User: An arginine set among three acidic residues marks the site where my nanobody is modelled on the bacterial sensory rhodopsin transducer.

The target is: MRSLGKKNWIIPDCELPEEGEGVLKGHESVVIVNDGESDAHIDVTVFYTDMPCYNGISWMVKAKSVRCFRLNDERDMCGYKIPLNTQYALKIVSDARVVIQYGRLDNRQTNLAYYTTLGYCEEE

The starting binder is: EVQLLESGGGEVQPGGSLRLSCAASGFTYSNYDDGWYRQAPGKQREWVSTIFDDGFKNYAESVKGRFTISRDNAKNTLYLQMSSLRAEDTAVYYCAKGLRLGPGLFGSDLDYWGQGTLVTVKP

How do they meet?

Advisor: That target residue, Arg75, lies against the binder's Trp47 and Phe52 and forms a salt bridge with its Asp111. Every structure and shift in binding here is a prediction, not a measurement. Numbering runs sequentially along each chain. Replaced residues are always the binder's, and the partners they touch are the target's.

User: The first trial puts tyrosine in place of both Asp54 in CDR2 and Arg100 in CDR3. What happens?

Advisor: Asp54 touches Lys62 and pairs with Arg67, while Arg100 pairs with Asp73 and Asp76, close to Arg75. The variant is less likely to bind, by the model. It has no reliable pose, and neither replacement can be singled out.

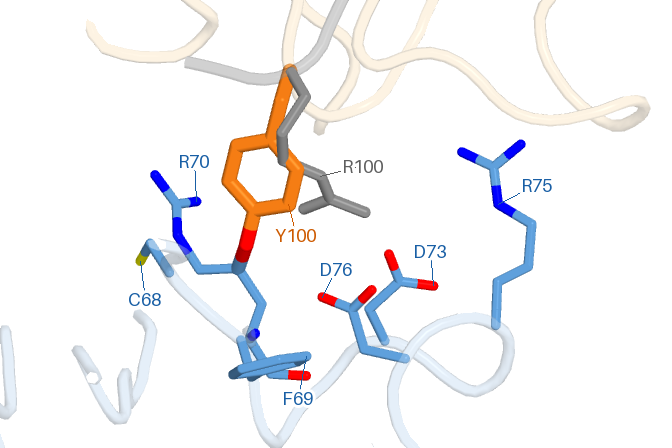
Tyrosine (orange) in place of Arg100 (gray), with target residues including Asp73, Arg75 and Asp76 in blue. Only one of the repeated predictions is pictured each time, with dashes for its possible hydrogen bonds; a bond that most other predictions lack is treated as absent in the text.

User: And asparagine in place of Leu105, in CDR3?

Advisor: The leucine only grazes His27 and Arg70. A weaker binder is expected. The model cannot place it with confidence, and such light contacts do not explain the loss.

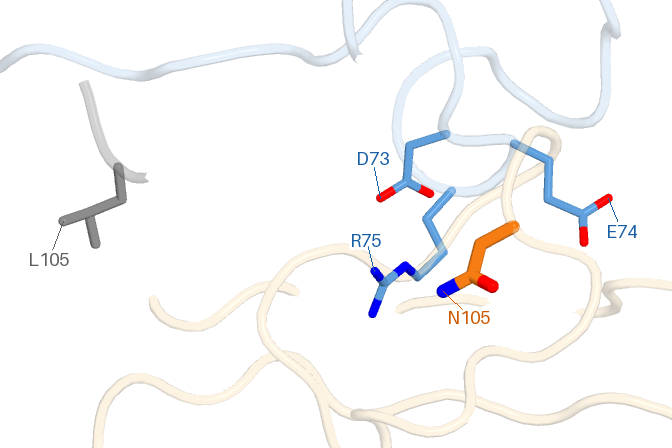
Asparagine in place of Leu105, overlaid on the earlier pose, with target Asp73, Glu74 and Arg75.

User: What about serine in place of Phe52, aspartate in place of Gly98, glycine in place of Phe106 and tyrosine in place of Gly107?

Advisor: Phe52, in CDR2, rests on Arg75. In CDR3, Gly98 brushes Arg75, Phe106 meets the target's Leu24 and Leu105, and Gly107 skims Lys25 and Arg70. The combination is inferior by the score, so the start remains the working design. No dependable structure shows why.

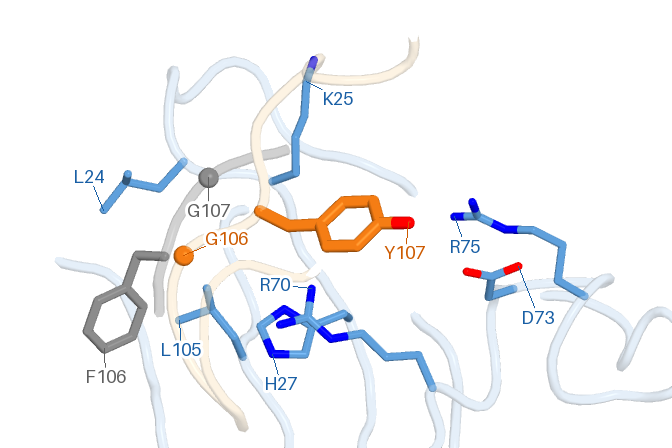
Glycine and tyrosine in place of Phe106 and Gly107, overlaid on the earlier pose, with target Leu24, Lys25 and Arg70.

User: How does tyrosine in place of Asp109 fare?

Advisor: This CDR3 aspartate has no steady partner. The variant is more likely to bind, by the model, and becomes the working design. Tyr109 lies against Asp73 and Arg75, and the binder's Gly107 gains a backbone hydrogen bond to Arg70, though its Pro103 loosens from Cys68. The ring probably supplies packing that a short acidic side chain cannot.

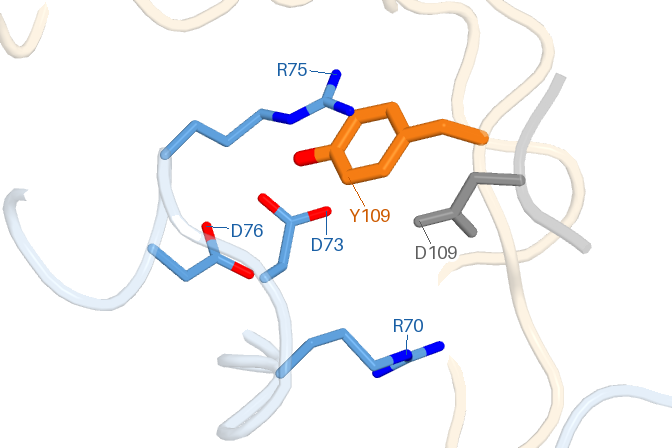
Tyrosine in place of Asp109, with target Asp73 and Arg75.

User: And leucine in place of Asn58, in CDR2?

Advisor: Asn58 lightly touches the target's Ser58, Arg75 and Cys78. This variant is expected to be a weaker binder and is dropped. Leu58 packs against Cys78, while the binder's Pro103 regains Cys68 and its Tyr109 hydrogen-bonds to Asp76. These gains leave the decline unexplained.

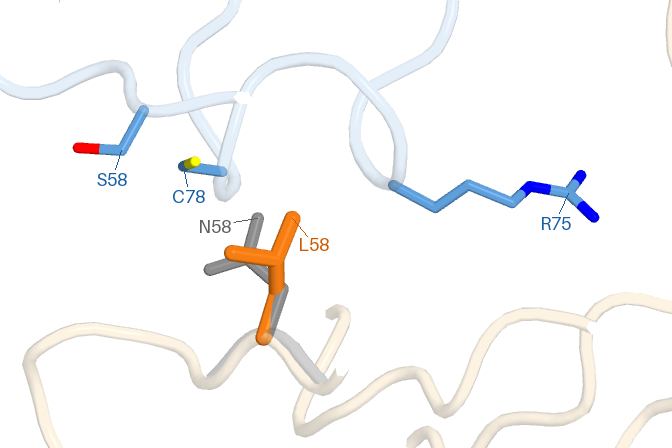
Leucine in place of Asn58, with target Ser58, Arg75 and Cys78.

User: What does glutamate in place of Arg100 do?

Advisor: Arg100 now pairs with Asp76 and hydrogen-bonds to the Cys68 backbone, but sits near the positive Arg67. By the score the two designs are level, so arginine stays. Glu100 forms a salt bridge with Arg70, and the binder's Asn58 bonds to the Ser58 backbone. This mixed patch seems to offer either charge a partner.

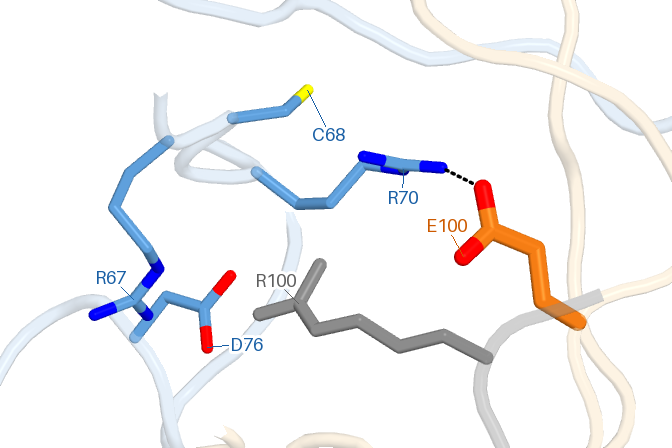
Glutamate in place of Arg100, with target Arg67, Arg70 and Asp76.

User: What about phenylalanine in place of Pro103 with glycine in place of Phe106?

Advisor: Pro103 grazes Cys68, and Phe106 rests on Leu24. Predicted binding is about unchanged, and neither is kept. Phe103 finds no lasting partner, and Gly106 just reaches His27 and Arg70. The ring at 106 appears dispensable here.

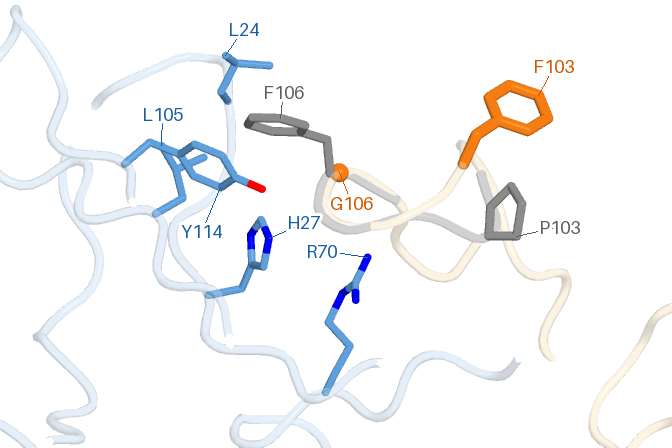
Phenylalanine and glycine in place of Pro103 and Phe106, with target Leu24, His27 and Arg70.

User: And tryptophan in place of Phe52 with asparagine in place of Tyr109?

Advisor: Phe52 now leans on Arg67, and Tyr109 on Asp73 and Arg75. The model finds the variant about as likely to bind, so the working design stands. Trp52 covers Trp59, Arg67 and Phe69, and Asn109 hydrogen-bonds to Asp73. The binder's Asp33 and Asp53 pair with Arg67, although Asp33 nears the negative Asp76 and the binder's Trp47 leaves Arg75. Gains and losses may cancel.

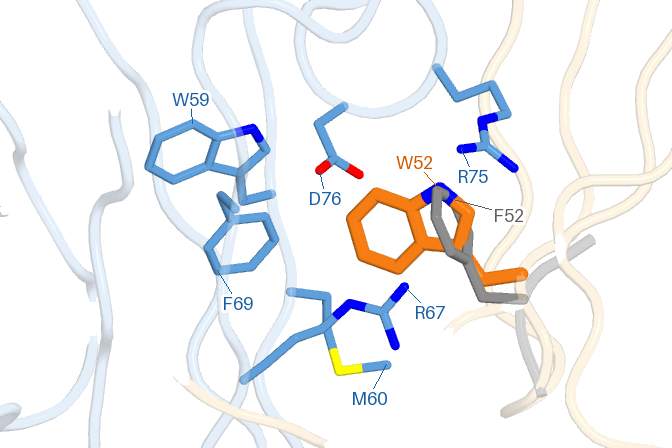
Tryptophan in place of Phe52, with target Trp59, Arg67 and Phe69.

User: What follows from glutamine in place of Asn58 and threonine in place of Gly107?

Advisor: Asn58 skims Ser58, Arg75 and Cys78, while the Gly107 backbone bonds to Arg70. A far weaker binder is expected, and the pair is set aside. Its placement is uncertain, so the cause stays open.

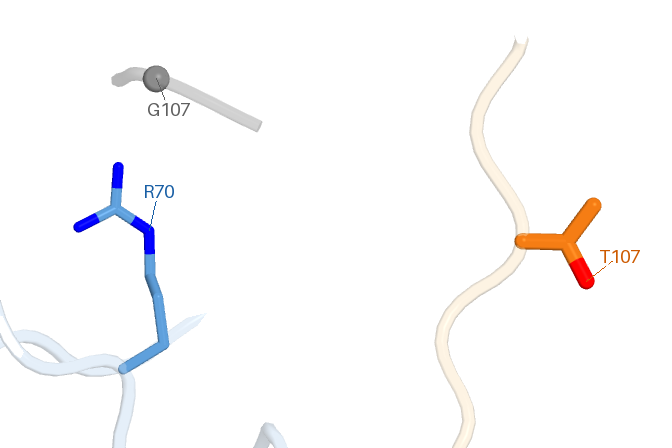
Threonine in place of Gly107, overlaid on the earlier pose, with target Arg70.

User: How about leucine in place of Pro103 and aspartate in place of Leu105?

Advisor: Pro103 and Leu105 make only faint contact with Cys68 and His27, respectively. The trial is roughly a tie by the score and is not carried forward. Leu103 has no steady contact, but Asp105 hydrogen-bonds to His27, Ser29 and Tyr114, and through its backbone to His27 and Arg70. The cost of stripping water from a charge may offset these bonds.

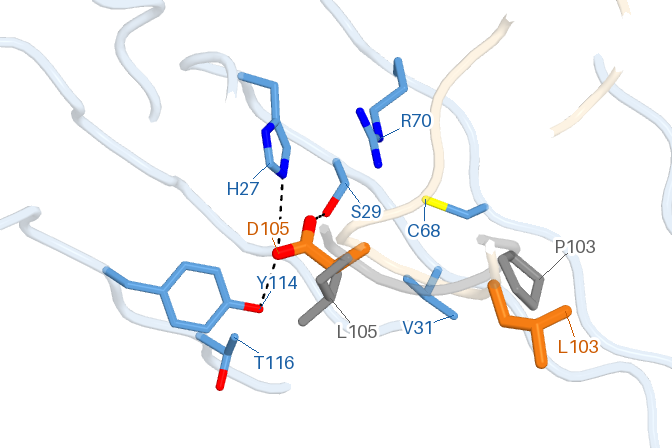
Leucine and aspartate in place of Pro103 and Leu105, with target His27, Ser29 and Tyr114.

User: And glycine in place of Ser108, in CDR3?

Advisor: Ser108 brushes Arg70. Binding is about equally likely, by the model, and serine stays. Glycine makes the same light contact, suggesting that the hydroxyl adds little.

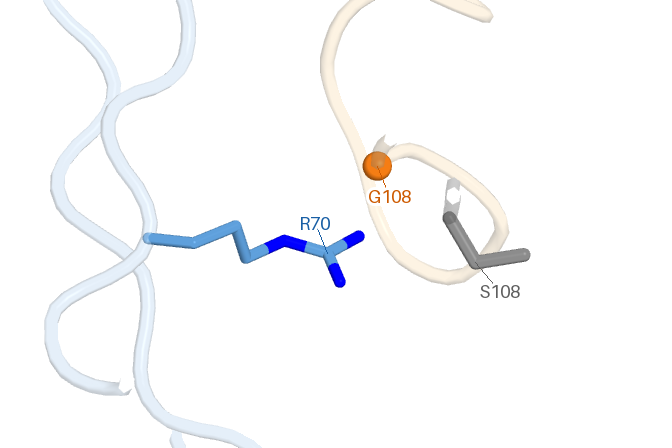
Glycine in place of Ser108, with target Arg70.

User: What about leucine in place of both Phe52 and Phe56, glutamate in place of Gly98 and methionine in place of Leu105?

Advisor: The two CDR2 rings rest on Arg67 and Met60, respectively, while Gly98 grazes Arg75 and Leu105 grazes His27. By the score this variant is far inferior, and it is discarded. No trustworthy pose emerges. Losing both rings may matter, but the four replacements cannot be separated.

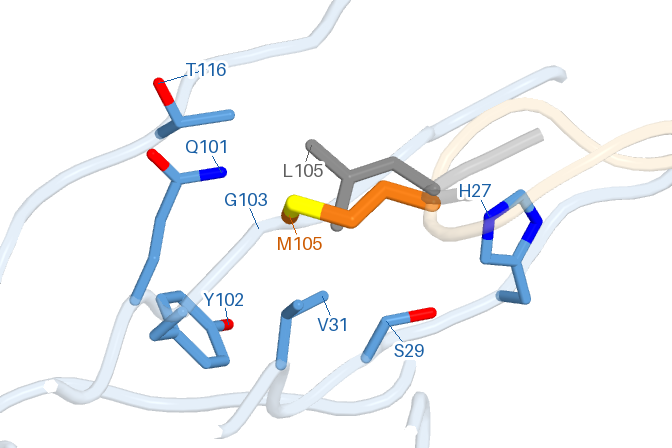
Methionine in place of Leu105, with target His27, Ser29 and Val31.

User: And arginine in place of Phe52, serine in place of Pro103, proline in place of Gly107 and aspartate in place of Tyr109?

Advisor: Phe52 meets Arg67, Pro103 skims Cys68, Gly107 bonds to Arg70, and Tyr109 covers Asp73 and Arg75. The result is expected to be a stronger binder and becomes the working design. The pose shifts. Arg52 hydrogen-bonds to the Met60 backbone and lies against Met60 and Arg67, despite the like charge. Ser103 bonds to His27 and Tyr114, Pro107 brushes Val23 through Lys25, and Asp109 has no steady partner. The binder's Asp33 and Asp53 pair with Arg67, perhaps easing the repulsion. Credit belongs to the set.

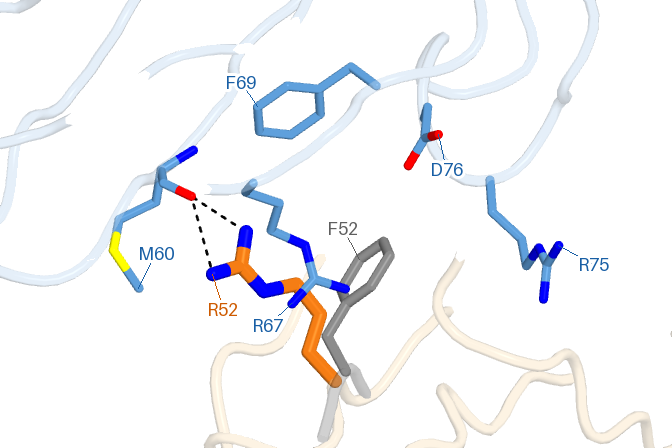
Arginine in place of Phe52, with target Met60, Arg67 and Phe69.

User: How do lysine in place of Phe56 and arginine in place of Gly98 fare?

Advisor: Phe56 rests on Met60, and Gly98 just reaches Arg75. The model rates this pair less likely to bind, so it is dropped. Lys56 still meets Met60. Arg98 pairs with Asp73 and Asp76 but approaches Arg67 and Arg75, and CDR3 backbone bonds rearrange. Repulsion or the lost ring could outweigh the new salt bridges.

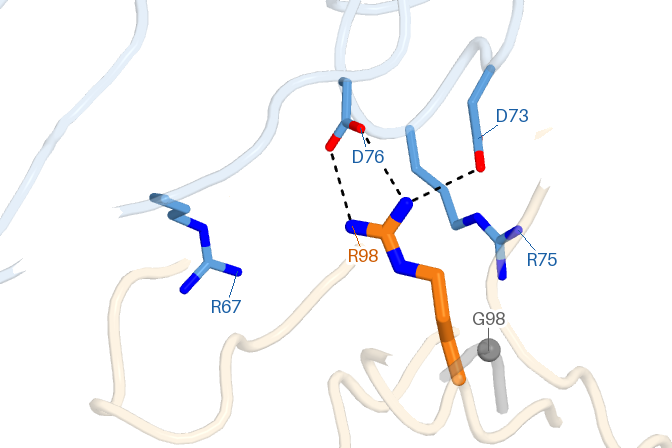
Arginine in place of Gly98, with target Arg67, Asp73, Arg75 and Asp76.

User: What about glutamine in place of Ser108 and tyrosine in place of Asp109?

Advisor: Ser108 now touches Lys25, while Asp109 holds nothing steadily. Superior by the score, this becomes the working design. In another shifted pose, Gln108 packs against Cys68 and Arg70 and hydrogen-bonds to Asp76 and the Cys68 backbone. Tyr109 bonds to Arg67 and lies on Arg75. CDR3 backbone bonds rearrange, and the binder's Asp53 loses its salt bridge. The longer side chains probably reach partners the shorter ones miss, though their shares are unresolved.

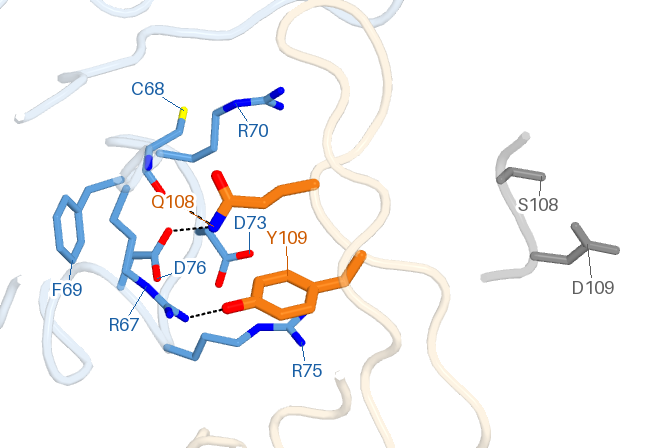
Glutamine and tyrosine in place of Ser108 and Asp109, the old binder overlaid on the new pose, with target Arg67, Cys68, Arg75 and Asp76.

User: And arginine in place of Asp33, in CDR1, with valine in place of Leu105?

Advisor: Asp33 pairs with Arg67, and Leu105 rests on Tyr114. Binding is far less likely, by the model, and neither is kept. No clear pose results. A positive charge facing Arg67 is a plausible cause, but valine may contribute.

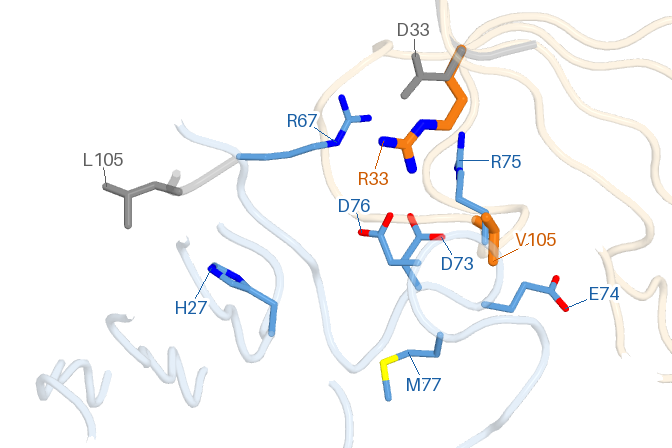
Arginine and valine in place of Asp33 and Leu105, overlaid on the earlier pose, with target His27, Arg67 and Asp76.

User: What about leucine in place of Phe56, serine in place of Arg100, arginine in place of Gly104 and lysine in place of Asp111?

Advisor: Phe56 touches Met60, Arg100 sits near Arg67, the Gly104 backbone bonds to His27 and Arg70, and Asp111 pairs with Arg75. The variant is expected to be a much weaker binder and is rejected. It cannot be placed reliably, though new positive charges near Arg70 and Arg75 may be repelled.

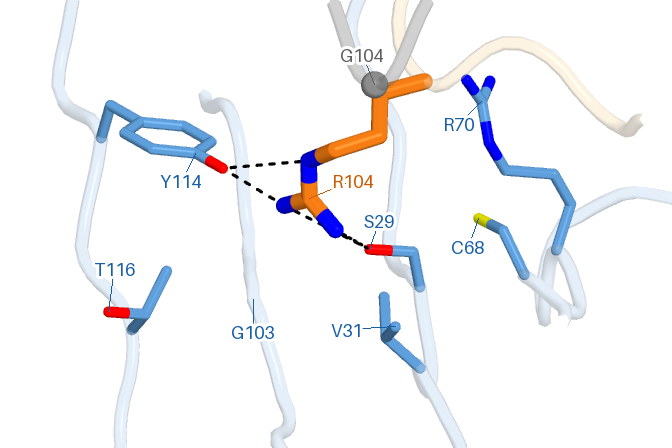
Arginine in place of Gly104, with target Ser29, Arg70 and Tyr114.

User: Which design is best overall, and what does this target want?

Advisor: The best carries Arg52, Ser103, Pro107, Gln108 and Tyr109. It is far superior to the start by the score, with a moderately confident predicted interface.

Its sequence is: EVQLLESGGGEVQPGGSLRLSCAASGFTYSNYDDGWYRQAPGKQREWVSTIRDDGFKNYAESVKGRFTISRDNAKNTLYLQMSSLRAEDTAVYYCAKGLRLGSGLFPQYLDYWGQGTLVTVKP

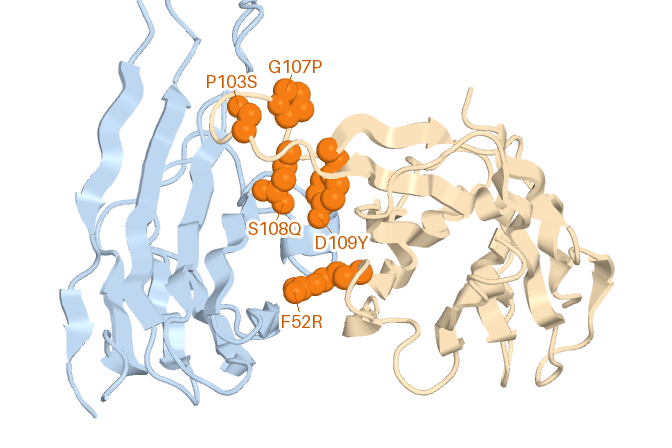
The final complex, with the target pale blue, the binder pale orange and side chains that differ from the start as orange spheres.

The predictions favor acidic binder residues at 33 and 111, facing the target's Arg67 and Arg75. They favor aromatic packing from the binder's framework Trp47 around Glu74, Arg75 and Cys78, its Phe56 on Met60, and its Tyr109 on Arg75, the only replacement shown to help alone. Long hydrogen-bonding side chains suit binder positions 52 and 108, reaching the target backbone at Met60 and Cys68. The CDR3 backbone holds His27 and Arg70, with the binder's Leu105 against Tyr114.

They disfavor asparagine at binder position 105, leucine at 58, and combinations that put positive charge at 33, 98, 104 or 111 or remove Phe56, although those changes never appear alone. Extra contacts by themselves do not ensure stronger predicted binding.